# Designing a minibinder for tubulin-specific chaperone A

The target is arthropod tubulin-specific chaperone A.

Target sequence: MADPRVRQIFIKSGVVKRYAKEKISYEKEAEKEKQRLEKFRRENRDEHDIKKQEEVIQENLMMIPDCQRKLRAAYDELNDMLKNEKDLEEKDEYIKAKDVLKEAEPELA

Starting binder: MSREEIIAEVLAILEEMRRRIESGGGRARYRHALLDFVINVLEAAAEDDELYEEIQREADALL

Predicted starting complex, target first:
């Protein structure tokens, strides 16, 4: 039977990783669409096309605050789990969770 | 509800959400809702390794 503590570390690592990845995705999409908007402006594209690009950019940016809140909560929970379960430090899931926290840390801002 | 029935329901929801993402309007919002759904379902499957891995595999294939 799998150790429930190891299982929970594995599950929470996945949550942290997924929210961090999605925050990055929204930022990248918003930047890509800003560049497309600049191109549309240089081409004197119709006002309708310009407005649609502005809406896509804003939609992506609007997802970031919720994503950051959930990432922070999951990050803090996983971090606390690792501090409380140091006897598991040799387990693969524990080691991978530390890497997940390190990679996600820049996205907490 | 059987494991197969649970997986089938999850896949139907994922496919409907993917369809909404592909239809254009509100893509980021629907993508975010899909992510939240996947995370919630995976956490609900925490006690069943086989169910968790199957849902994760199917979600990754659709995303």

All structures and binding outcomes here are computed predictions, and none has been measured.

## Variant 1

Does the binder replacement Y52→I improve the fit with the target?

No, predicted binding worsens greatly. In the starting design, Y52 on helix 3 rests against the target's F10 and I11. With isoleucine, no reliable binding pose emerges, which suggests that a smaller, branched hydrophobic group cannot stand in for the broad aromatic ring.

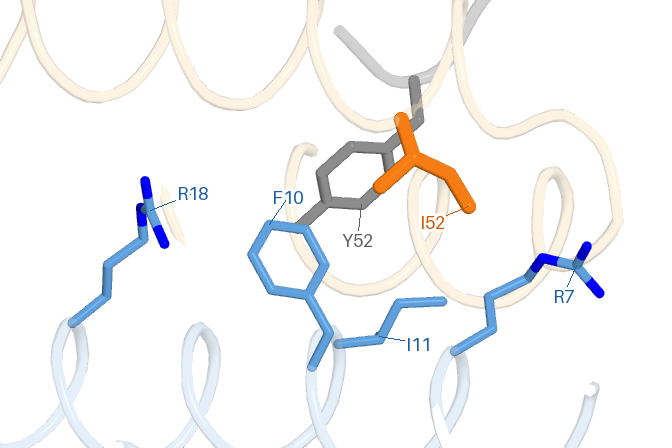
Y52→I, with the old side chain in gray, the new one in orange, and target residues R7, F10, I11 and R18 in blue. Only one of the repeated predictions is pictured each time, with dashes for its possible hydrogen bonds; some don't hold up in repeat predictions, and the text doesn't count them.

## Variant 2

How does a variant with G26→S, H32→M and Q56→A bind compared with the starting design?

It is predicted to bind more tightly, and all three replacements carry forward. On helix 2, M32 gives up histidine's side-chain hydrogen bonds to target Y26 and D66, but keeps the backbone bond to Y26 and still nestles against Y26, M63 and C67. Flexible, nonpolar methionine plausibly suits this patch.

In the binder's loop, S26 loses glycine's backbone bond to target E59, while position 56 on helix 3 still only grazes target R18. Binder A28 gains packing and a backbone bond with target Y26, binder D36 no longer sits close to the like-charged target D66, and binder A46 loses its packing with target I11. No single replacement can take the credit.

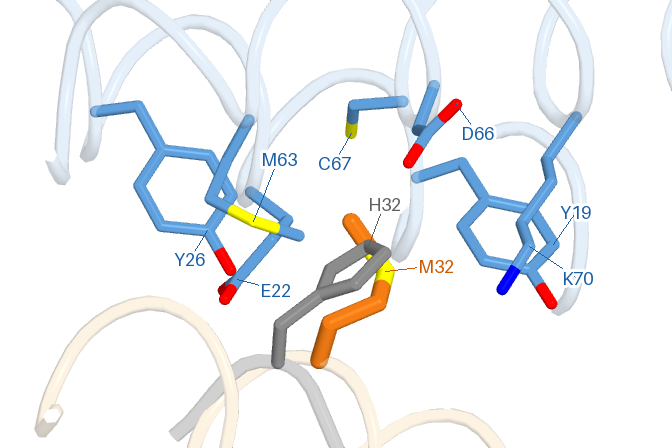
H32→M among target residues Y26, M63, D66 and C67.

## Variant 3

Does binding drop with M32→N, D36→T and E43→T?

Yes, it drops sharply in the prediction, leaving no dependable pose. These helix 2 replacements remove the methionine lying against target Y26, M63 and C67, the aspartate bonded to target Y19 and K70, and the glutamate paired with target K12. Short, neutral polar groups probably supply neither the packing nor the charge.

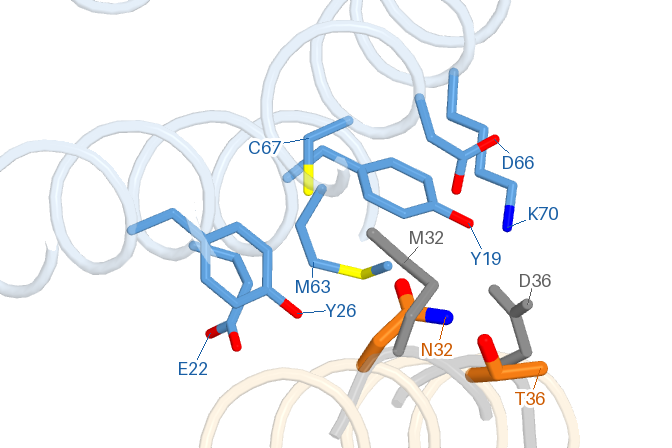
M32→N and D36→T near target Y19, Y26, M63, C67 and K70.

## Variant 4

Do A46→Y, D48→Q and Y52→M reduce affinity for the target?

Yes, predicted affinity falls steeply, and the binder cannot be placed with confidence. Beforehand, loop residue A46 makes a backbone hydrogen bond to target R7, nearby D48 only brushes that arginine, and Y52 covers target R7, F10 and I11. Crowding in the loop or loss of the ring at 52 could be responsible.

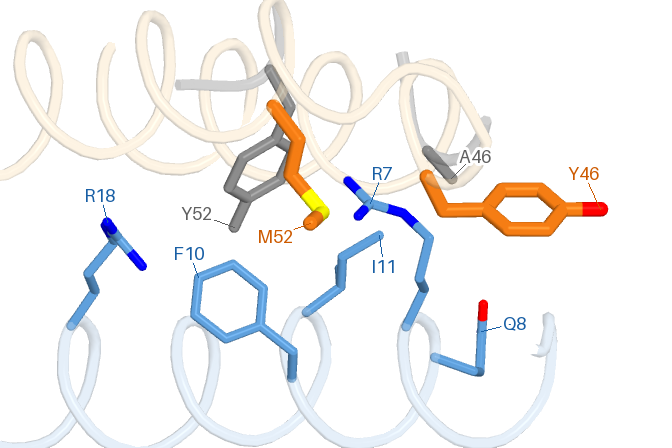
A46→Y and Y52→M beside target R7, Q8, F10 and I11.

## Variant 5

Would R29→N bind more weakly than the best design so far, or more strongly?

Probably neither, as the two are predicted to be roughly equal. Arginine and asparagine at this helix 2 position both just skim target M63, so there seems to be little to gain or lose. The binder keeps R29.

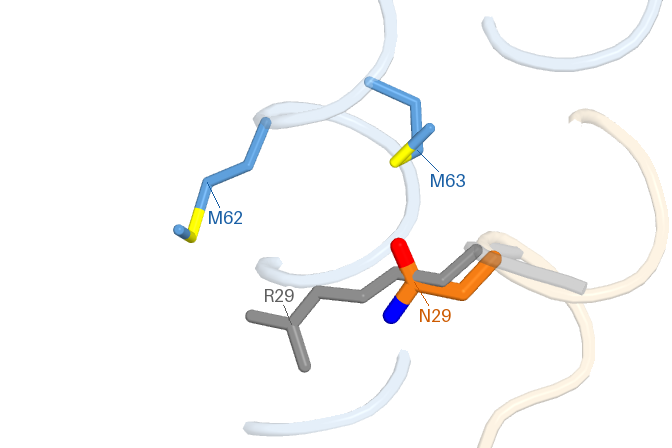
R29→N next to target M62 and M63.

## Variant 6

How is binding affected by R31→N, A46→L and D49→E?

Very negatively, according to the model, which finds no convincing pose. R31 on helix 2 forms a salt bridge with target E22 that neutral asparagine cannot reproduce. Loop residue A46 and helix 3 residue D49 hold target R7 by a backbone hydrogen bond and a salt bridge, respectively, and longer side chains may upset that arrangement.

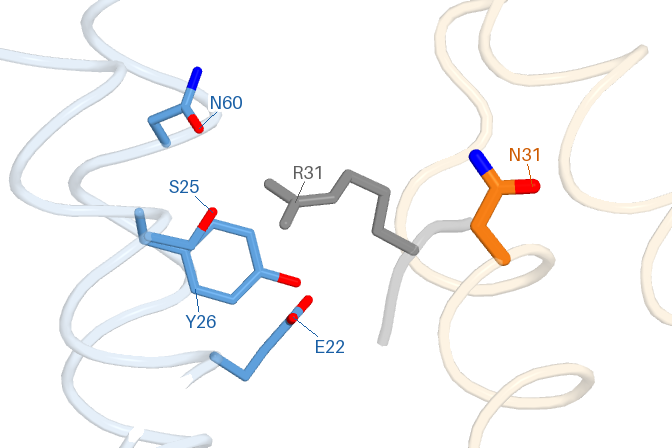
R31→N, laid onto the earlier design's pose, with target E22, S25, Y26 and N60.

## Variant 7

Does L42→F make the interface more complementary?

No, modelled binding becomes much worse. L42 on helix 2 scarcely reaches target R18, and the phenylalanine variant has no trustworthy pose. So slight a contact does not explain the loss, though the rigid ring may lack room.

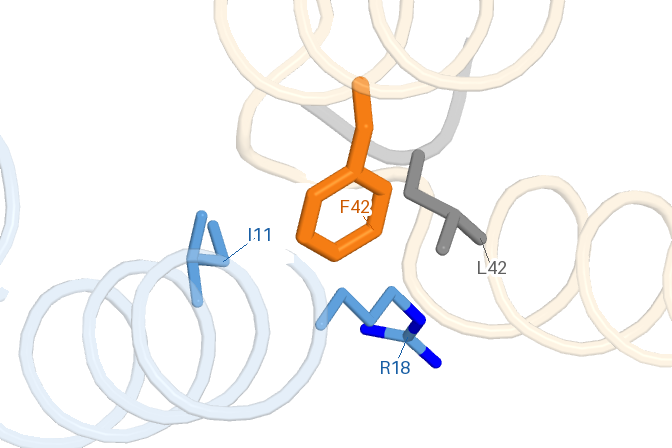
L42→F near target I11 and R18.

## Variant 8

How does a variant with M32→I, L35→H and A46→T compare with the best design so far?

It is expected to bind far more weakly, and its placement is uncertain. L35 on helix 2 lies against target R18, Y19 and E22, where polar histidine may fit poorly. Isoleucine lacks the reach of M32 toward target Y26, M63 and C67, and threonine adds a branch where the loop bonds to target R7. Any of these could contribute.

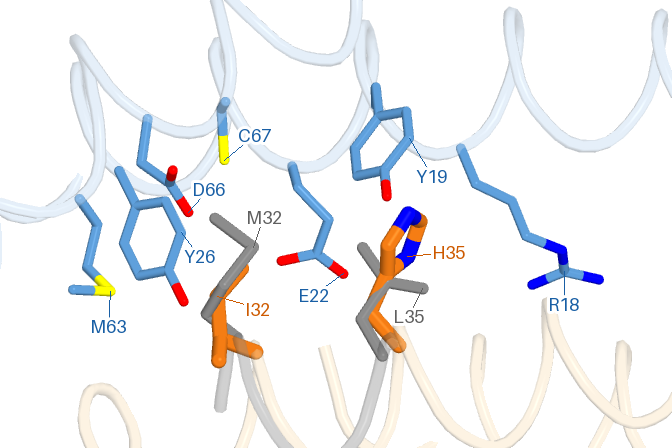
M32→I and L35→H facing target R18, Y19, E22, Y26 and M63.

## Variant 9

Does binding fall with D60→E?

Yes, computed binding falls a long way, with no clear pose remaining. D60 on helix 3 forms a salt bridge with target R18. Glutamate keeps the charge and adds just one methylene group, so the position of the carboxylate appears to matter.

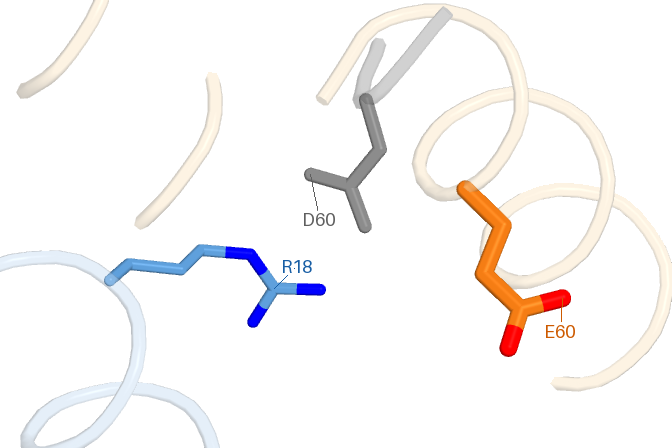
D60→E, overlaid on the earlier design's pose, with target R18.

## Variant 10

Do A46→E, D49→E and Y52→E lower the binder's affinity?

Yes, predicted affinity decreases greatly, and the model settles on no pose. All three original residues, in the loop and helix 3, contact target R7. Extra acids might seem to suit an arginine, but Y52 also covers the target's nonpolar F10 and I11, where burying a charge is likely to be costly.

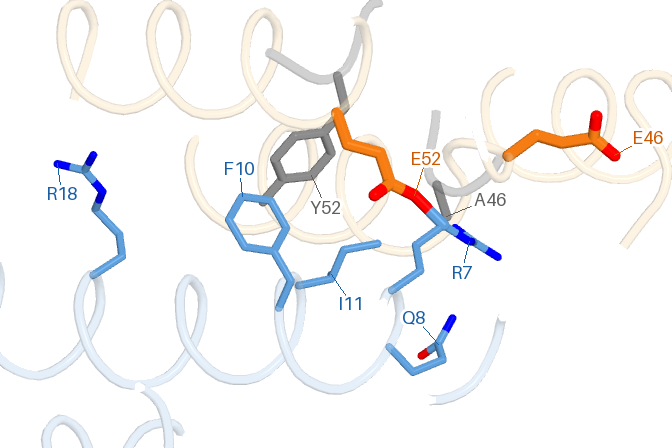
Y52→E and A46→E around target R7, F10 and I11.

## Variant 11

Would E43→R, E47→Q and D60→K make binding weaker or stronger?

Much weaker, the model predicts, with no secure pose. Binder E43 and D60 pair with target K12 and R18, so reversing their charges probably turns attraction into repulsion on both helices 2 and 3. Loop residue E47 has no lasting target contact to lose.

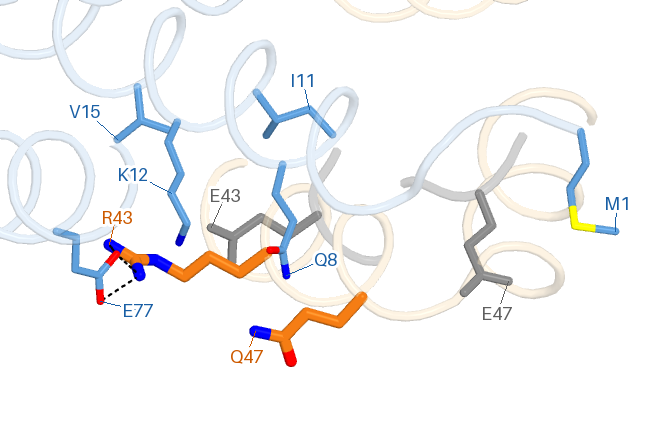
E43→R and E47→Q with target Q8, I11, K12 and V15.

## Variant 12

What do S26→R, L42→D and A56→W do to binding?

They weaken it severely in the prediction. R26 in the loop now leans on target E59 and W56 on helix 3 meets target R18, where their predecessors made only glancing contact. However, D42 merely grazes target I11, and binder E43 loses its salt bridge to target K12. That loss, or a charge in place of leucine, may outweigh the added packing.

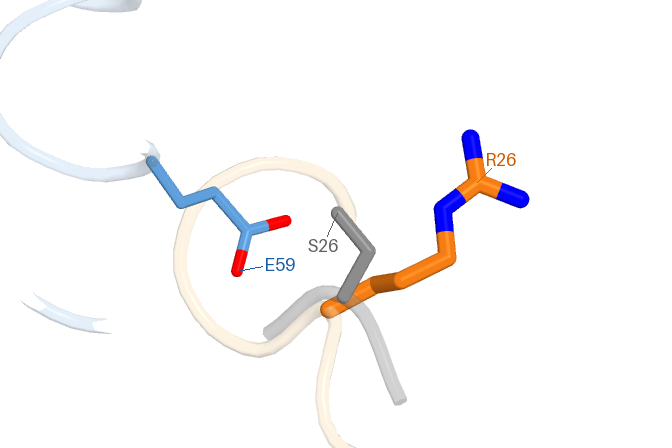
S26→R beside target E59.

## Variant 13

Do L35→F, E43→P and A46→L improve complementarity?

No, predicted binding is far worse, and the complex is poorly defined. Proline removes the salt bridge to target K12 and probably distorts helix 2. Phenylalanine may overfill leucine's place against target R18, Y19 and E22, while L46 adds bulk at the loop's backbone bond to target R7.

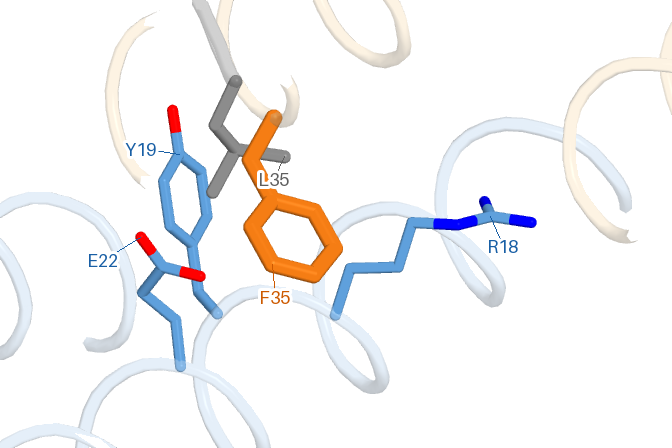
L35→F with target R18, Y19 and E22.

## Variant 14

How does a variant with I39→M, A46→V and D48→P bind relative to the best design so far?

It binds much more weakly in the model, without a credible pose. I39 on helix 2 sits against target V15 and Y19, which may favor its compact shape. Valine and proline also restrict the backbone and could reshape the loop that meets target R7.

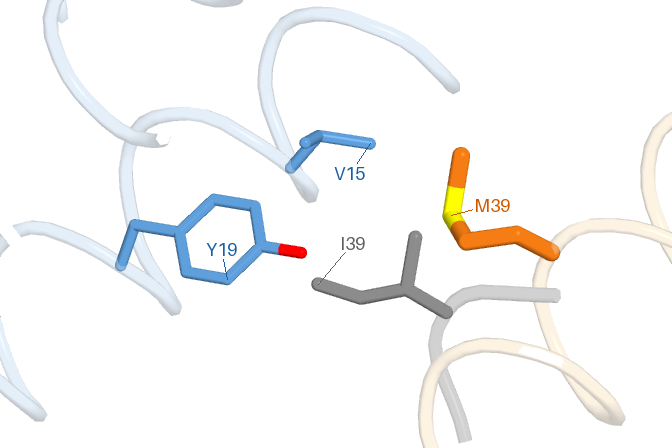
I39→M, placed on the earlier design's pose, with target V15 and Y19.

## Variant 15

Does binding drop with A45→I?

Yes, a large drop is predicted, and no firm pose is found. A45, at the end of helix 2, hardly contacts target R7, so its contacts offer no explanation. A bulky, branched side chain might disturb the binder's own packing.

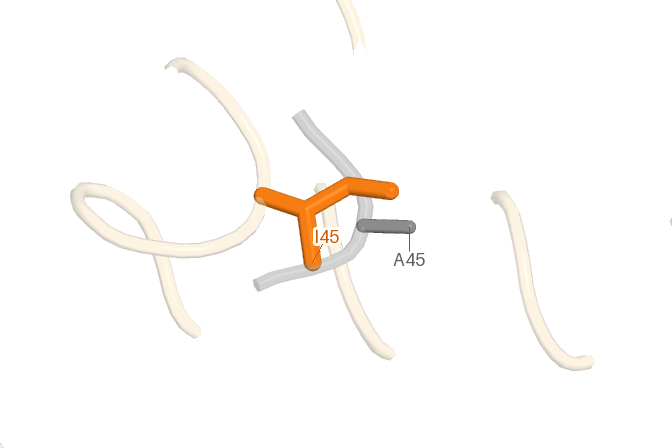
A45→I, with no target residue close enough to draw.

## Variant 16

Does V41→A reduce affinity?

No, predicted affinity increases, and A41 joins the best design so far. Neither residue at this helix 2 position makes steady contact with the target, but neighboring L42 now settles against target R18. Alanine favors helices, and its small size may allow a useful shift.

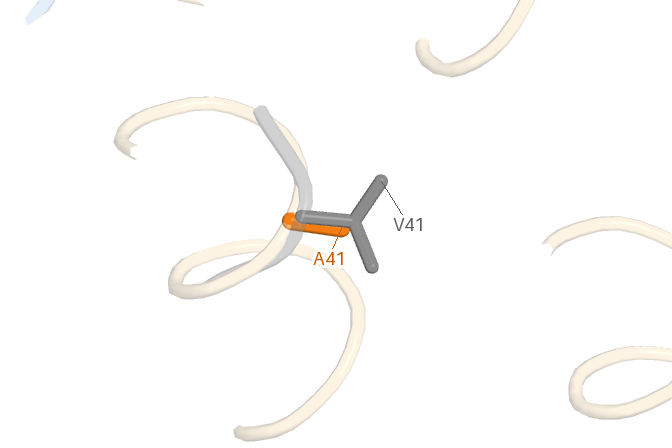
V41→A, with no target residue in drawing range.

## Variant 17

Would a variant with Y30→L, L34→A and L62→I bind more weakly or more strongly?

Far more strongly, by prediction, and all three replacements are kept. Positions 30 and 34 on helix 2 and 62 on helix 3 have no persistent target contact before or after, so the contacts do not explain the gain. Better packing among the binder's helices is one possibility.

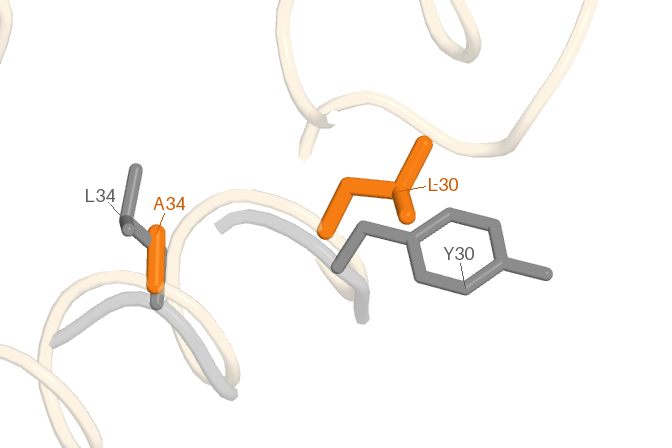
Y30→L and L34→A, with no target residue near enough to show.

## Variant 18

How is binding affected by the binder replacements E22→D, G25→P and D49→E?

Negatively, the model indicates. E49 still touches target R7 but loses aspartate's salt bridge, perhaps because it is too long. Binder positions 22, on helix 1, and 25, in the loop, make no steady target contact either way. Binder S26 loses the hydrogen bond to target E59 that it makes in the best design so far, possibly because of the adjacent proline, although binder M32 gains contact with target K70.

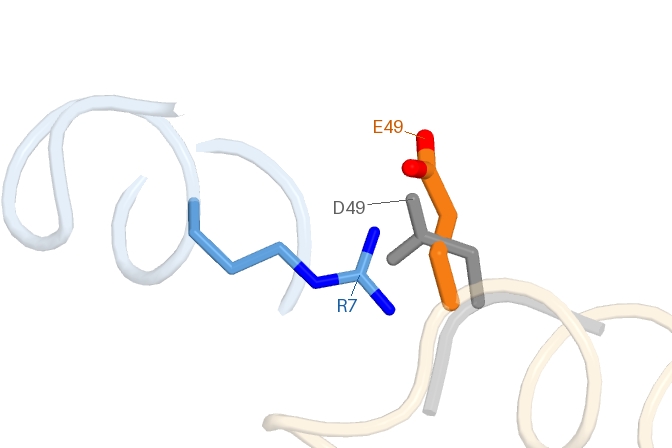
D49→E beside target R7.

## Variant 19

Do M32→E, A46→S and D49→V improve the fit at the interface?

No, computed binding worsens greatly. E32 gains a salt bridge to target K70, but approaches the negative target D66 and loses packing with target Y26 and C67. V49 cannot form a salt bridge with target R7. S46 keeps the backbone bond to that arginine and adds contact with target I11, while binder R29 and R31 gain packing with target M63 and E22. These additions apparently fail to compensate.

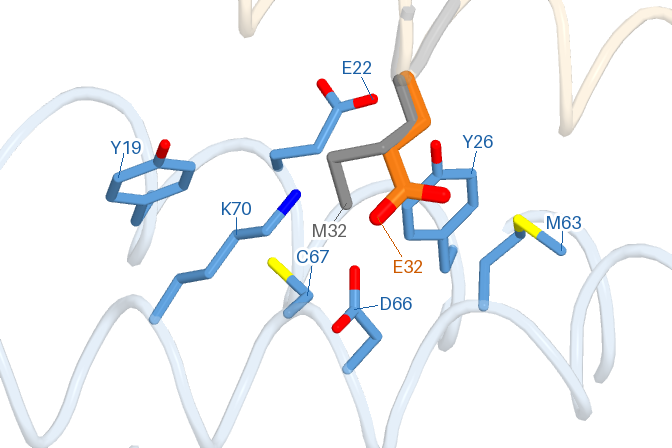
M32→E among target Y26, M63, D66, C67 and K70.

## The resulting design and what the target favors

The best design overall is variant 17, which carries G26→S, Y30→L, H32→M, L34→A, V41→A, Q56→A and L62→I. It is predicted to bind far better than the starting design, with a confidently modelled interface.

Final binder: MSREEIIAEVLAILEEMRRRIESGGSRARLRMAALDFVINALEAAAEDDELYEEIAREADAIL

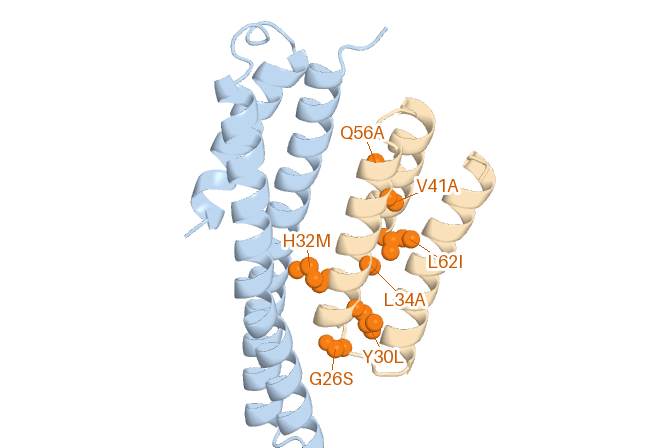
The final complex, with the target in pale blue, the binder in pale orange, and side chains that differ from the start as orange spheres.

The predictions favor a nonpolar stripe along the binder's helix 2: M32 against target Y26, M63 and C67, and L35, I39 and L42 across the surface formed by target V15, R18 and Y19. Small A28 fits against target Y26, E59 and N60 at one end, and aromatic Y52 on helix 3 covers target F10 and I11 at the other.

Around this stripe, they favor matched charges. Binder R29 and R31 pair with target E59 and E22, while binder D36, E43, D49 and D60 pair with target K70, K12, R7 and R18, respectively. The shorter acid is preferred at 60, and possibly at 49.

The predictions disfavor trading the ring at binder position 52 for isoleucine, or adding bulk at 42 or 45. Reversed charges, asparagine or glutamate at 32, and anything larger than alanine at 46 also fare poorly, though these appear only alongside other replacements. Once the contacts are in place, the predictions favor preserving them and adjusting positions away from the target, as with alanine at 41 and the combined replacements at 30, 34 and 62.